Interviewer: The target is a response regulator receiver domain protein (CheY-like) from Pseudomonadota.

Target sequence: MTELRKILYVEDEADIREVARISLEMIGGFEVSICASGEQCLELAPEVKPDLIILDVMMPGMDGPDTLQLLKSIPSVANIPVVFMTAKVQSHEMDSYRCAGVLGVIAKPFDPMTLPDRLRELFFEPKVCSV

Starting binder sequence: SLSPSSLSPERRALLHAAFRFVAENPKDEKLAKQRAKLIADLRAINIALHEGDRKEVRKHLRKVRATLEEIQ

Predicted structure:
């Protein structure tokens, strides 16, 4: 059974990044590494080898979807599951993300008290979308 | 180290309120000072819980309460 212990969190806004880090550490008990950009994510992911990557969808320059595609081109990290965070969530777009290896989407603003449990739900959910 | 679950229900509610406030108001310039105070206290509480320092946790939770009262 796979464990969820190490999270790499990618968020360009410093306050959101810090609040999420504190939440995941304090409430979730996770080991958290942070990145301020998709470029930093690509550099750090092979070293960290996280169990899960959380990508903000909207980032300046390299956005979340671009970062995901580039991660998939790096064999050592191509299979690490991804969760997107976005201010805009539409249900039919979630289906296309799951086909691309994204476990799900978390709406912003997120609840820091429940964020860790939501991530565990997504990480341990069956890969098949139905049931 | 200390778990947040070892805190009283009232203290956990203060954590929740602080977390919710900073997460819901990331760019509200009218509240920038209060947001910064809360983030700093949350960081200090996280460190204090990891170190098992109950007095430091309580100290920063009192600061959290005061800041939340300013906001209302």
């Amino acid at each position: 059974m796979t464990e969820l212990r190490k999270i790499l969190y990618v968020e360009d806004e410093a306050d959101i990044r810090e609040v999420a880090r504190i939440s995941l550490e304090m409430i979730g008990g996770f080991e958290v590494s942070i990145c301020a950009s998709g470029e930093q994510c690509l550099e750090l992911a092979p070293e960290v080898k996280p169990d899960l990557i959380i990508l903000d969808v909207m980032m300046p320059g390299m956005d979340g979807p671009d970062t995901l595609q580039l991660l998939k081109s790096i064999p050592s990290v191509a299979n690490i599951p991804v969760v997107f965070m976005t201010a805009k969530v539409q249900s039919h777009e979630m289906d296309s993300y799951r086909c691309a290896g994204v476990l799900g989407v978390i709406a912003k603003p997120f609840d820091p008290m429940t964020l860790p449990d939501r991530l565990r739900e997504l990480f341990f959910e069956p890969k098949v979308c139905s049931v | 180290s200390l778990s947040p679950s070892s805190l009283s229900p009232e203290r956990r509610a203060l954590l929740h309120a602080a977390f919710r406030f900073v997460a819901e108001n990331p760019k509200d310039e009218k509240l920038a000072k209060q947001r910064a105070k809360l983030i700093a206290d949350l960081r200090a509480i996280n460190i204090a819980l990891h170190e098992g320092d109950r007095k430091e946790v309580r100290k920063h939770l009192r600061k959290v309460r005061a800041t939340l009262e300013e906001i209302q």

Designer: Every structure and effect on binding here is a model's prediction, with nothing measured experimentally.

Interviewer: The first edit is A23D, in the binder's first helix, where alanine rests against the target's P112. What happens?

Designer: Predicted affinity is much lower. Aspartate still touches P112, but the binder's N46 loses the target's I22. A charge is probably costly to bury against a nonpolar proline ring.

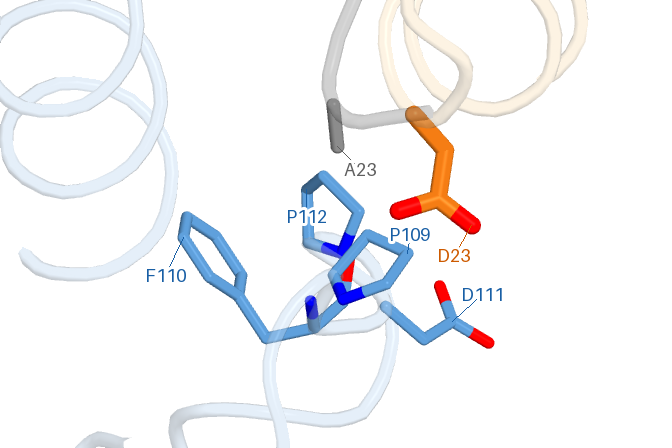
A23D near the target's P109, F110, D111 and P112, with the old side chain gray, the new one orange and target residues blue. Dashes in these pictures mark polar contacts in a single prediction; some don't hold up in repeat predictions, and the text doesn't count them.

Interviewer: In the same helix, H16 lies against the target's M113. How does H16I fare?

Designer: It is far less likely to bind, by the model. Isoleucine also reaches M113, so the contacts don't explain the drop. Histidine's flat shape or polar ring may matter here.

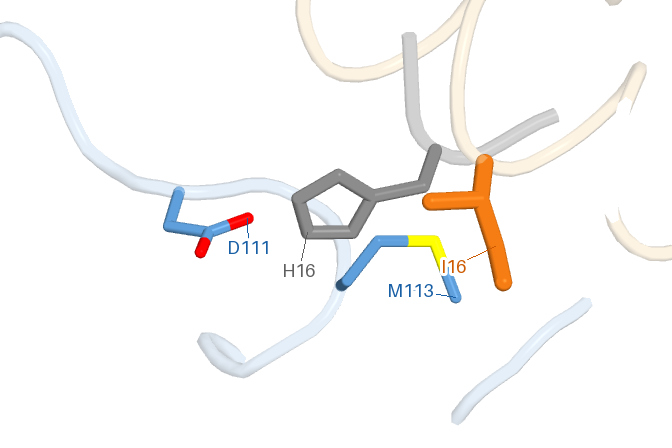
H16I beside the target's D111 and M113.

Interviewer: What about R20Y? That first-helix arginine has no lasting contact with the target.

Designer: The edit is predicted to be very harmful. Tyrosine finds no lasting partner either, and the binder shifts on the target. Arginine's charge may suit the target's acidic D111 nearby, but that is an inference.

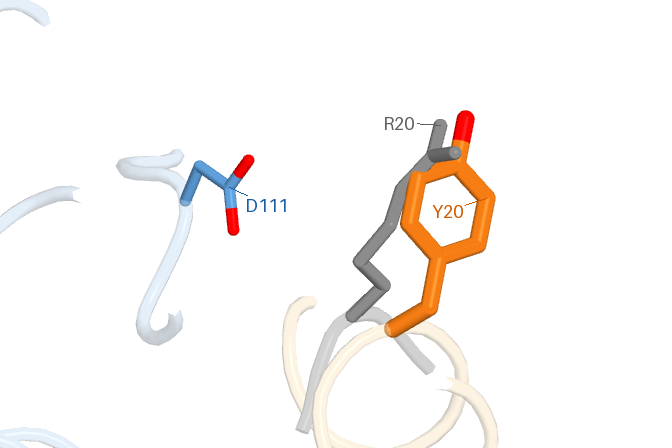
R20Y with the target's D111.

Interviewer: In the binder's second helix, L49 leans on the target's M26. What does L49Q do?

Designer: It lowers predicted affinity sharply. Glutamine only grazes M26, and its polar amide is probably a poor substitute for leucine against a greasy methionine.

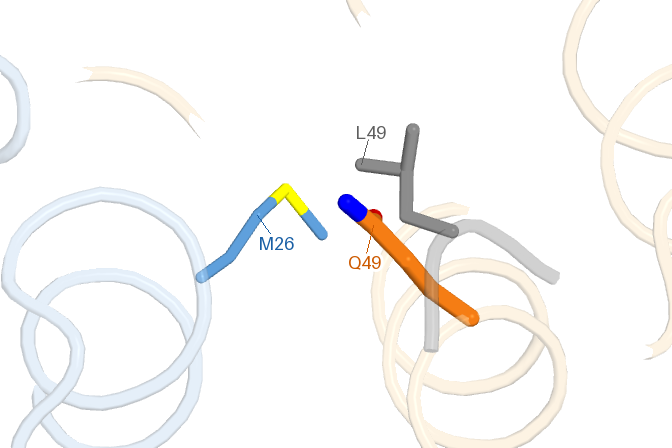
L49Q beside the target's M26.

Interviewer: E24, in the first helix, touches the target's P109. How does reversing its charge with E24K turn out?

Designer: By the model, this design is much less likely to bind. Lysine loses P109, and although the binder's R20 gains a salt bridge to the target's D111, that does not make up the difference. Positive charge may be unwelcome at position 24.

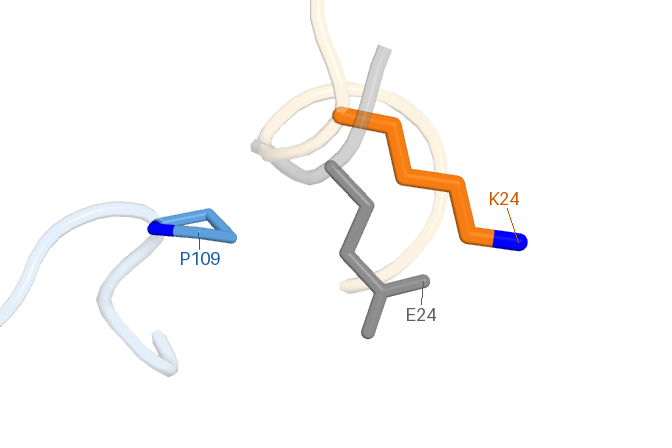
E24K near the target's P109.

Interviewer: I39V shortens a second-helix side chain that contacts the target's E18 and V19. What is the result?

Designer: Predicted affinity falls a long way, and the model cannot place the binder with confidence. That leaves no new contacts to trust. Valine is just one carbon smaller, so isoleucine's extra reach may be needed for a snug fit.

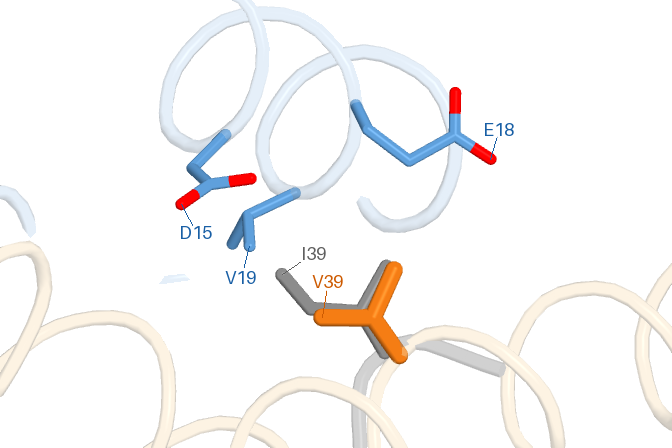
I39V with the target's D15, E18 and V19.

Interviewer: E24M replaces the glutamate beside the target's P109 with a nonpolar side chain. How does that go?

Designer: It is predicted to be harmful, though less so than lysine. Methionine does not hold the P109 contact either. The position may prefer a polar side chain without positive charge.

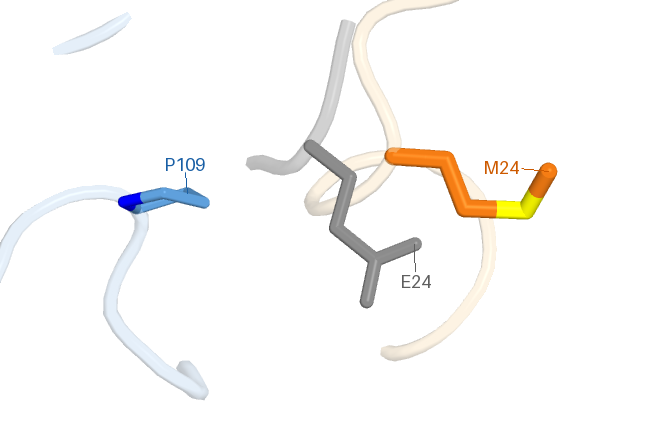
E24M near the target's P109.

Interviewer: P4, in a loop near the binder's start, sits against the target's M26 and I27. What comes of P4G?

Designer: Predicted affinity is far lower. Glycine keeps neither contact, and the binder adopts another orientation. Removing the side chain likely costs a nonpolar anchor, and may also loosen the loop.

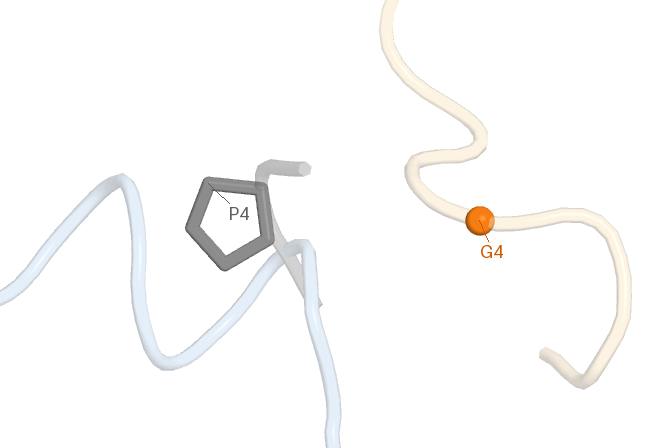
P4G, with the old binder laid onto the new pose and no target residue close enough to draw.

Interviewer: R43, in the second helix, lies along the target's E18 and forms a salt bridge with it, but is also near the target's positive R21. What does R43V do?

Designer: The model makes it much less likely to bind. Valine touches the target's E18 and I22 but cannot form the salt bridge. That attraction probably outweighs any repulsion from R21.

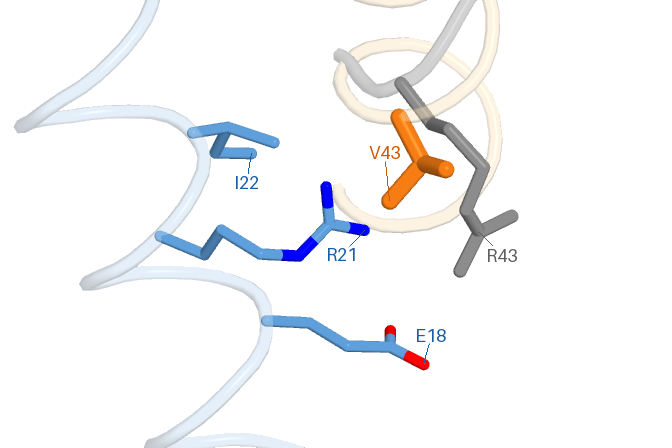
R43V among the target's E18, R21 and I22.

Interviewer: And E24Q, which turns the acid beside the target's P109 into an amide?

Designer: It is predicted to be harmless, with no clear gain, so the starting sequence remains the working design. Glutamine loses P109 just as lysine and methionine do, so that loss alone cannot explain their results. Keeping glutamate's shape and polarity seems to matter more than keeping its charge.

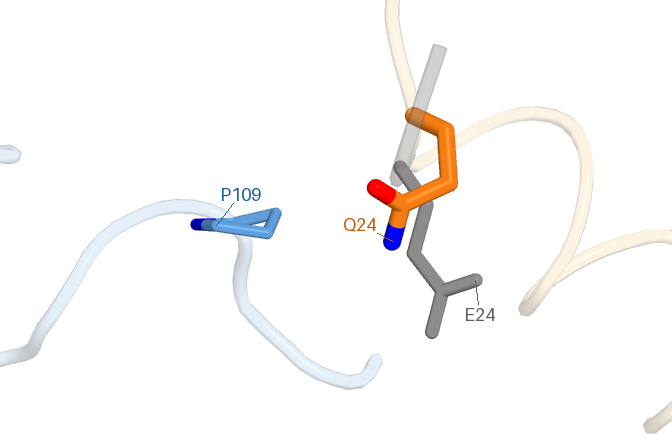
E24Q near the target's P109.

Interviewer: P4I puts a branched side chain where the loop proline meets the target's M26 and I27. What follows?

Designer: Predicted affinity is higher, and this becomes the working design. Isoleucine touches the same two residues, perhaps covering them more fully. Together with the glycine result, this suggests that nonpolar bulk matters more here than proline's rigidity.

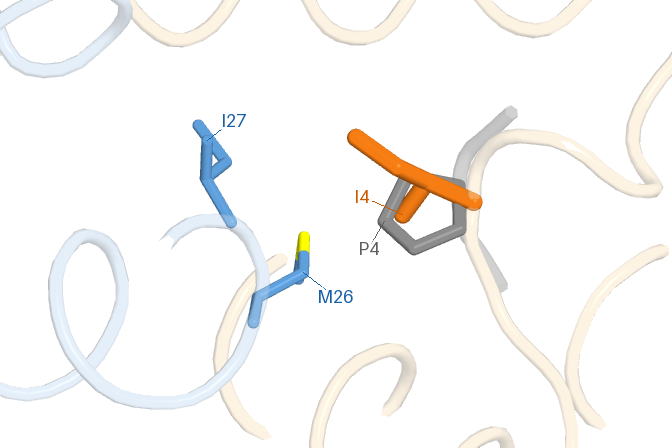
P4I against the target's M26 and I27.

Interviewer: The binder's P26, in the loop between its helices, has no persistent target contact. How does P26S compare with the working design?

Designer: It is less likely to bind, by the model. Serine reaches the target's I16 and the binder's F19 gains the target's V19, but the binder's I39 loses V19. Proline may hold this loop in a shape that positions the helices well.

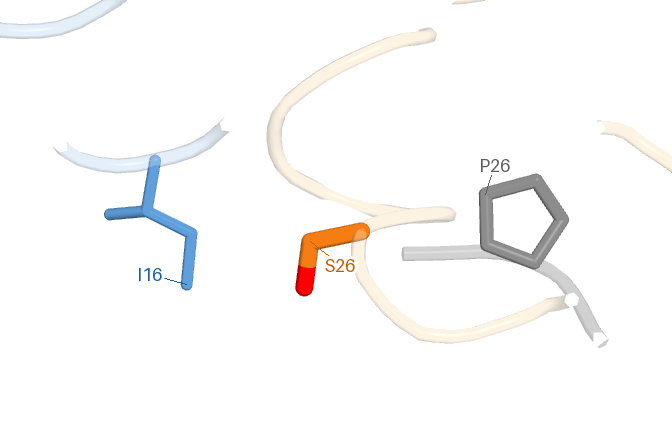
P26S near the target's I16, with the old binder laid onto the new pose.

Interviewer: R20M gives a nonpolar side chain to the first-helix position where arginine makes no lasting target contact. What happens?

Designer: Predicted affinity goes down. Methionine touches the target's D111, while the binder's I39 loses the target's E18. Both replacements at position 20 remove a positive charge near D111, which could be their shared cost.

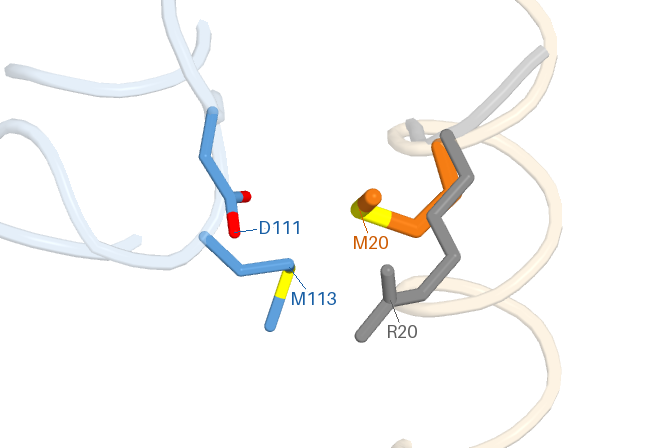
R20M with the target's D111 and M113.

Interviewer: A23L enlarges the alanine that rests on the target's P112. How does it fare?

Designer: The edit is predicted to be helpful, and it joins P4I in the working design. Leucine reaches the target's I16, V19 and F110 as well as P112. The binder's H16 gains a hydrogen bond to the target's D111, and the binder's V22 gains the target's D15. The binder's F19 trades the target's I27 and M113 for V19. Leucine probably fills a nonpolar hollow that alanine leaves partly empty, which also fits the poor result with aspartate.

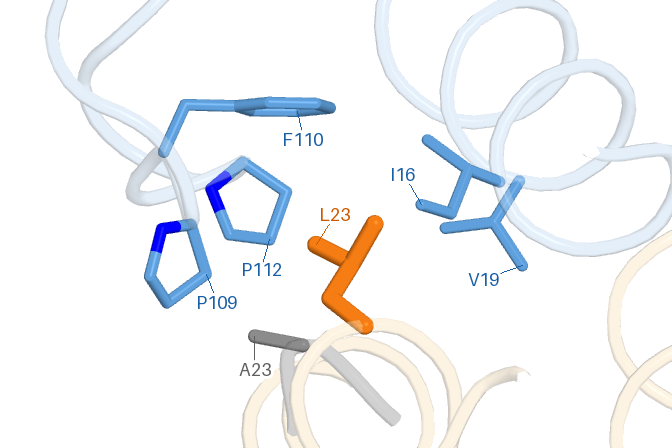
A23L among the target's I16, V19, P109, F110 and P112.

Interviewer: In the second helix, L42 sits against the target's I22. What does L42D do?

Designer: It makes the design far less likely to bind, by the model, and no reliable arrangement of the complex emerges. A short, charged side chain presumably cannot replace leucine against isoleucine, and aspartate may weaken the helix too.

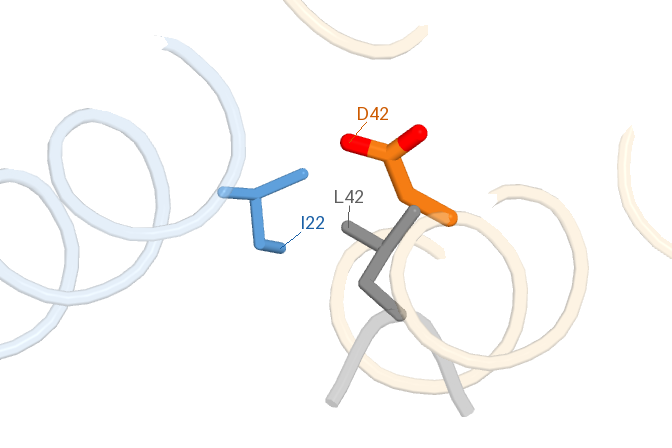
L42D beside the target's I22.

Interviewer: What about L49M, at the leucine that leans on the target's M26?

Designer: Predicted affinity is about unchanged, and the working design keeps leucine. Methionine maintains the contact, though the binder's I4 loses its own with M26. Set beside glutamine, this suggests the position needs nonpolar character but tolerates a change of shape.

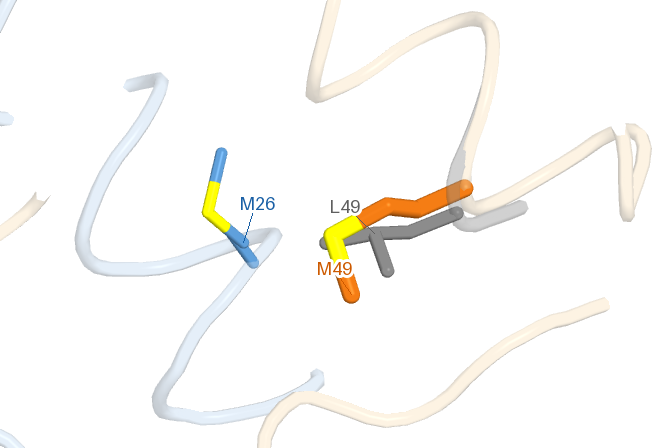
L49M beside the target's M26.

Interviewer: N46, in the second helix, touches the target's I22 and M26 and hydrogen-bonds to its E25. How does N46K turn out?

Designer: The design is about as likely to bind as before, by the model, so the edit is not carried forward. Lysine keeps I22 and M26, lies along E25 and forms a salt bridge with it. The binder's R43 is no longer close to the target's R21, but the binder's L15 loses M26. These changes may cancel, or the salt bridge may be worth little more than the hydrogen bond.

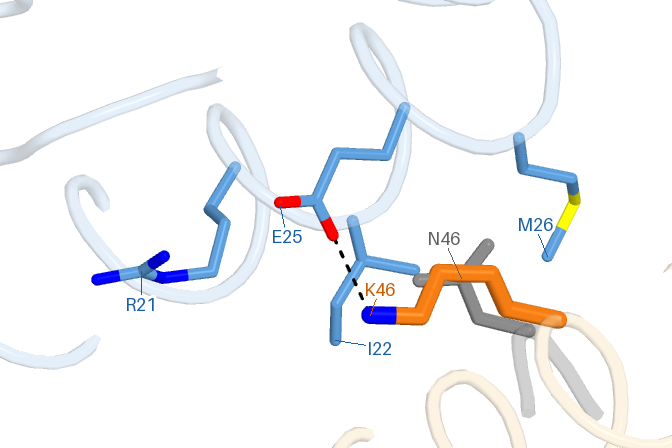
N46K with the target's R21, I22, E25 and M26.

Interviewer: Which design is best overall?

Designer: The one carrying P4I and A23L. Its predicted affinity is far higher than the starting design's, and the model is confident about its interface.

Final binder sequence: SLSISSLSPERRALLHAAFRFVLENPKDEKLAKQRAKLIADLRAINIALHEGDRKEVRKHLRKVRATLEEIQ

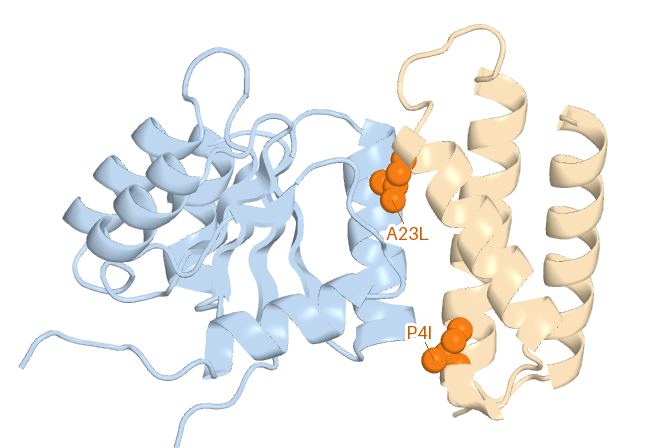
The whole final complex, with the target pale blue, the binder pale orange and the side chains that differ from the start as orange spheres.

Interviewer: What does this target want from a binder?

Designer: The predictions favor nonpolar side chains covering the target's V19, I22, M26 and P112. On the binder, that means leucine at 23, reaching toward the target's I16 and F110, along with isoleucine at 39 and leucine at 42. Around the target's M26, they favor isoleucine at binder position 4 and leucine or methionine at 49. The binder's L15, F19, V22 and I45 also line this surface, though no edit tests them.

Among polar positions, the predictions favor the binder's R43 paired with the target's E18, H16 beside the target's D111, and asparagine or lysine at 46 facing the target's E25. The binder's R35 forms a salt bridge with the target's D15, also untested. Position 24 accepts glutamate or glutamine, and the binder's R20 and P26 seem worth keeping despite few direct contacts.

The predictions argue against aspartate at 23 or 42, glutamine at 49, lysine or methionine at 24, and trimming the side chains at 4, 39 or 43. An added contact or salt bridge does not by itself mean higher predicted affinity.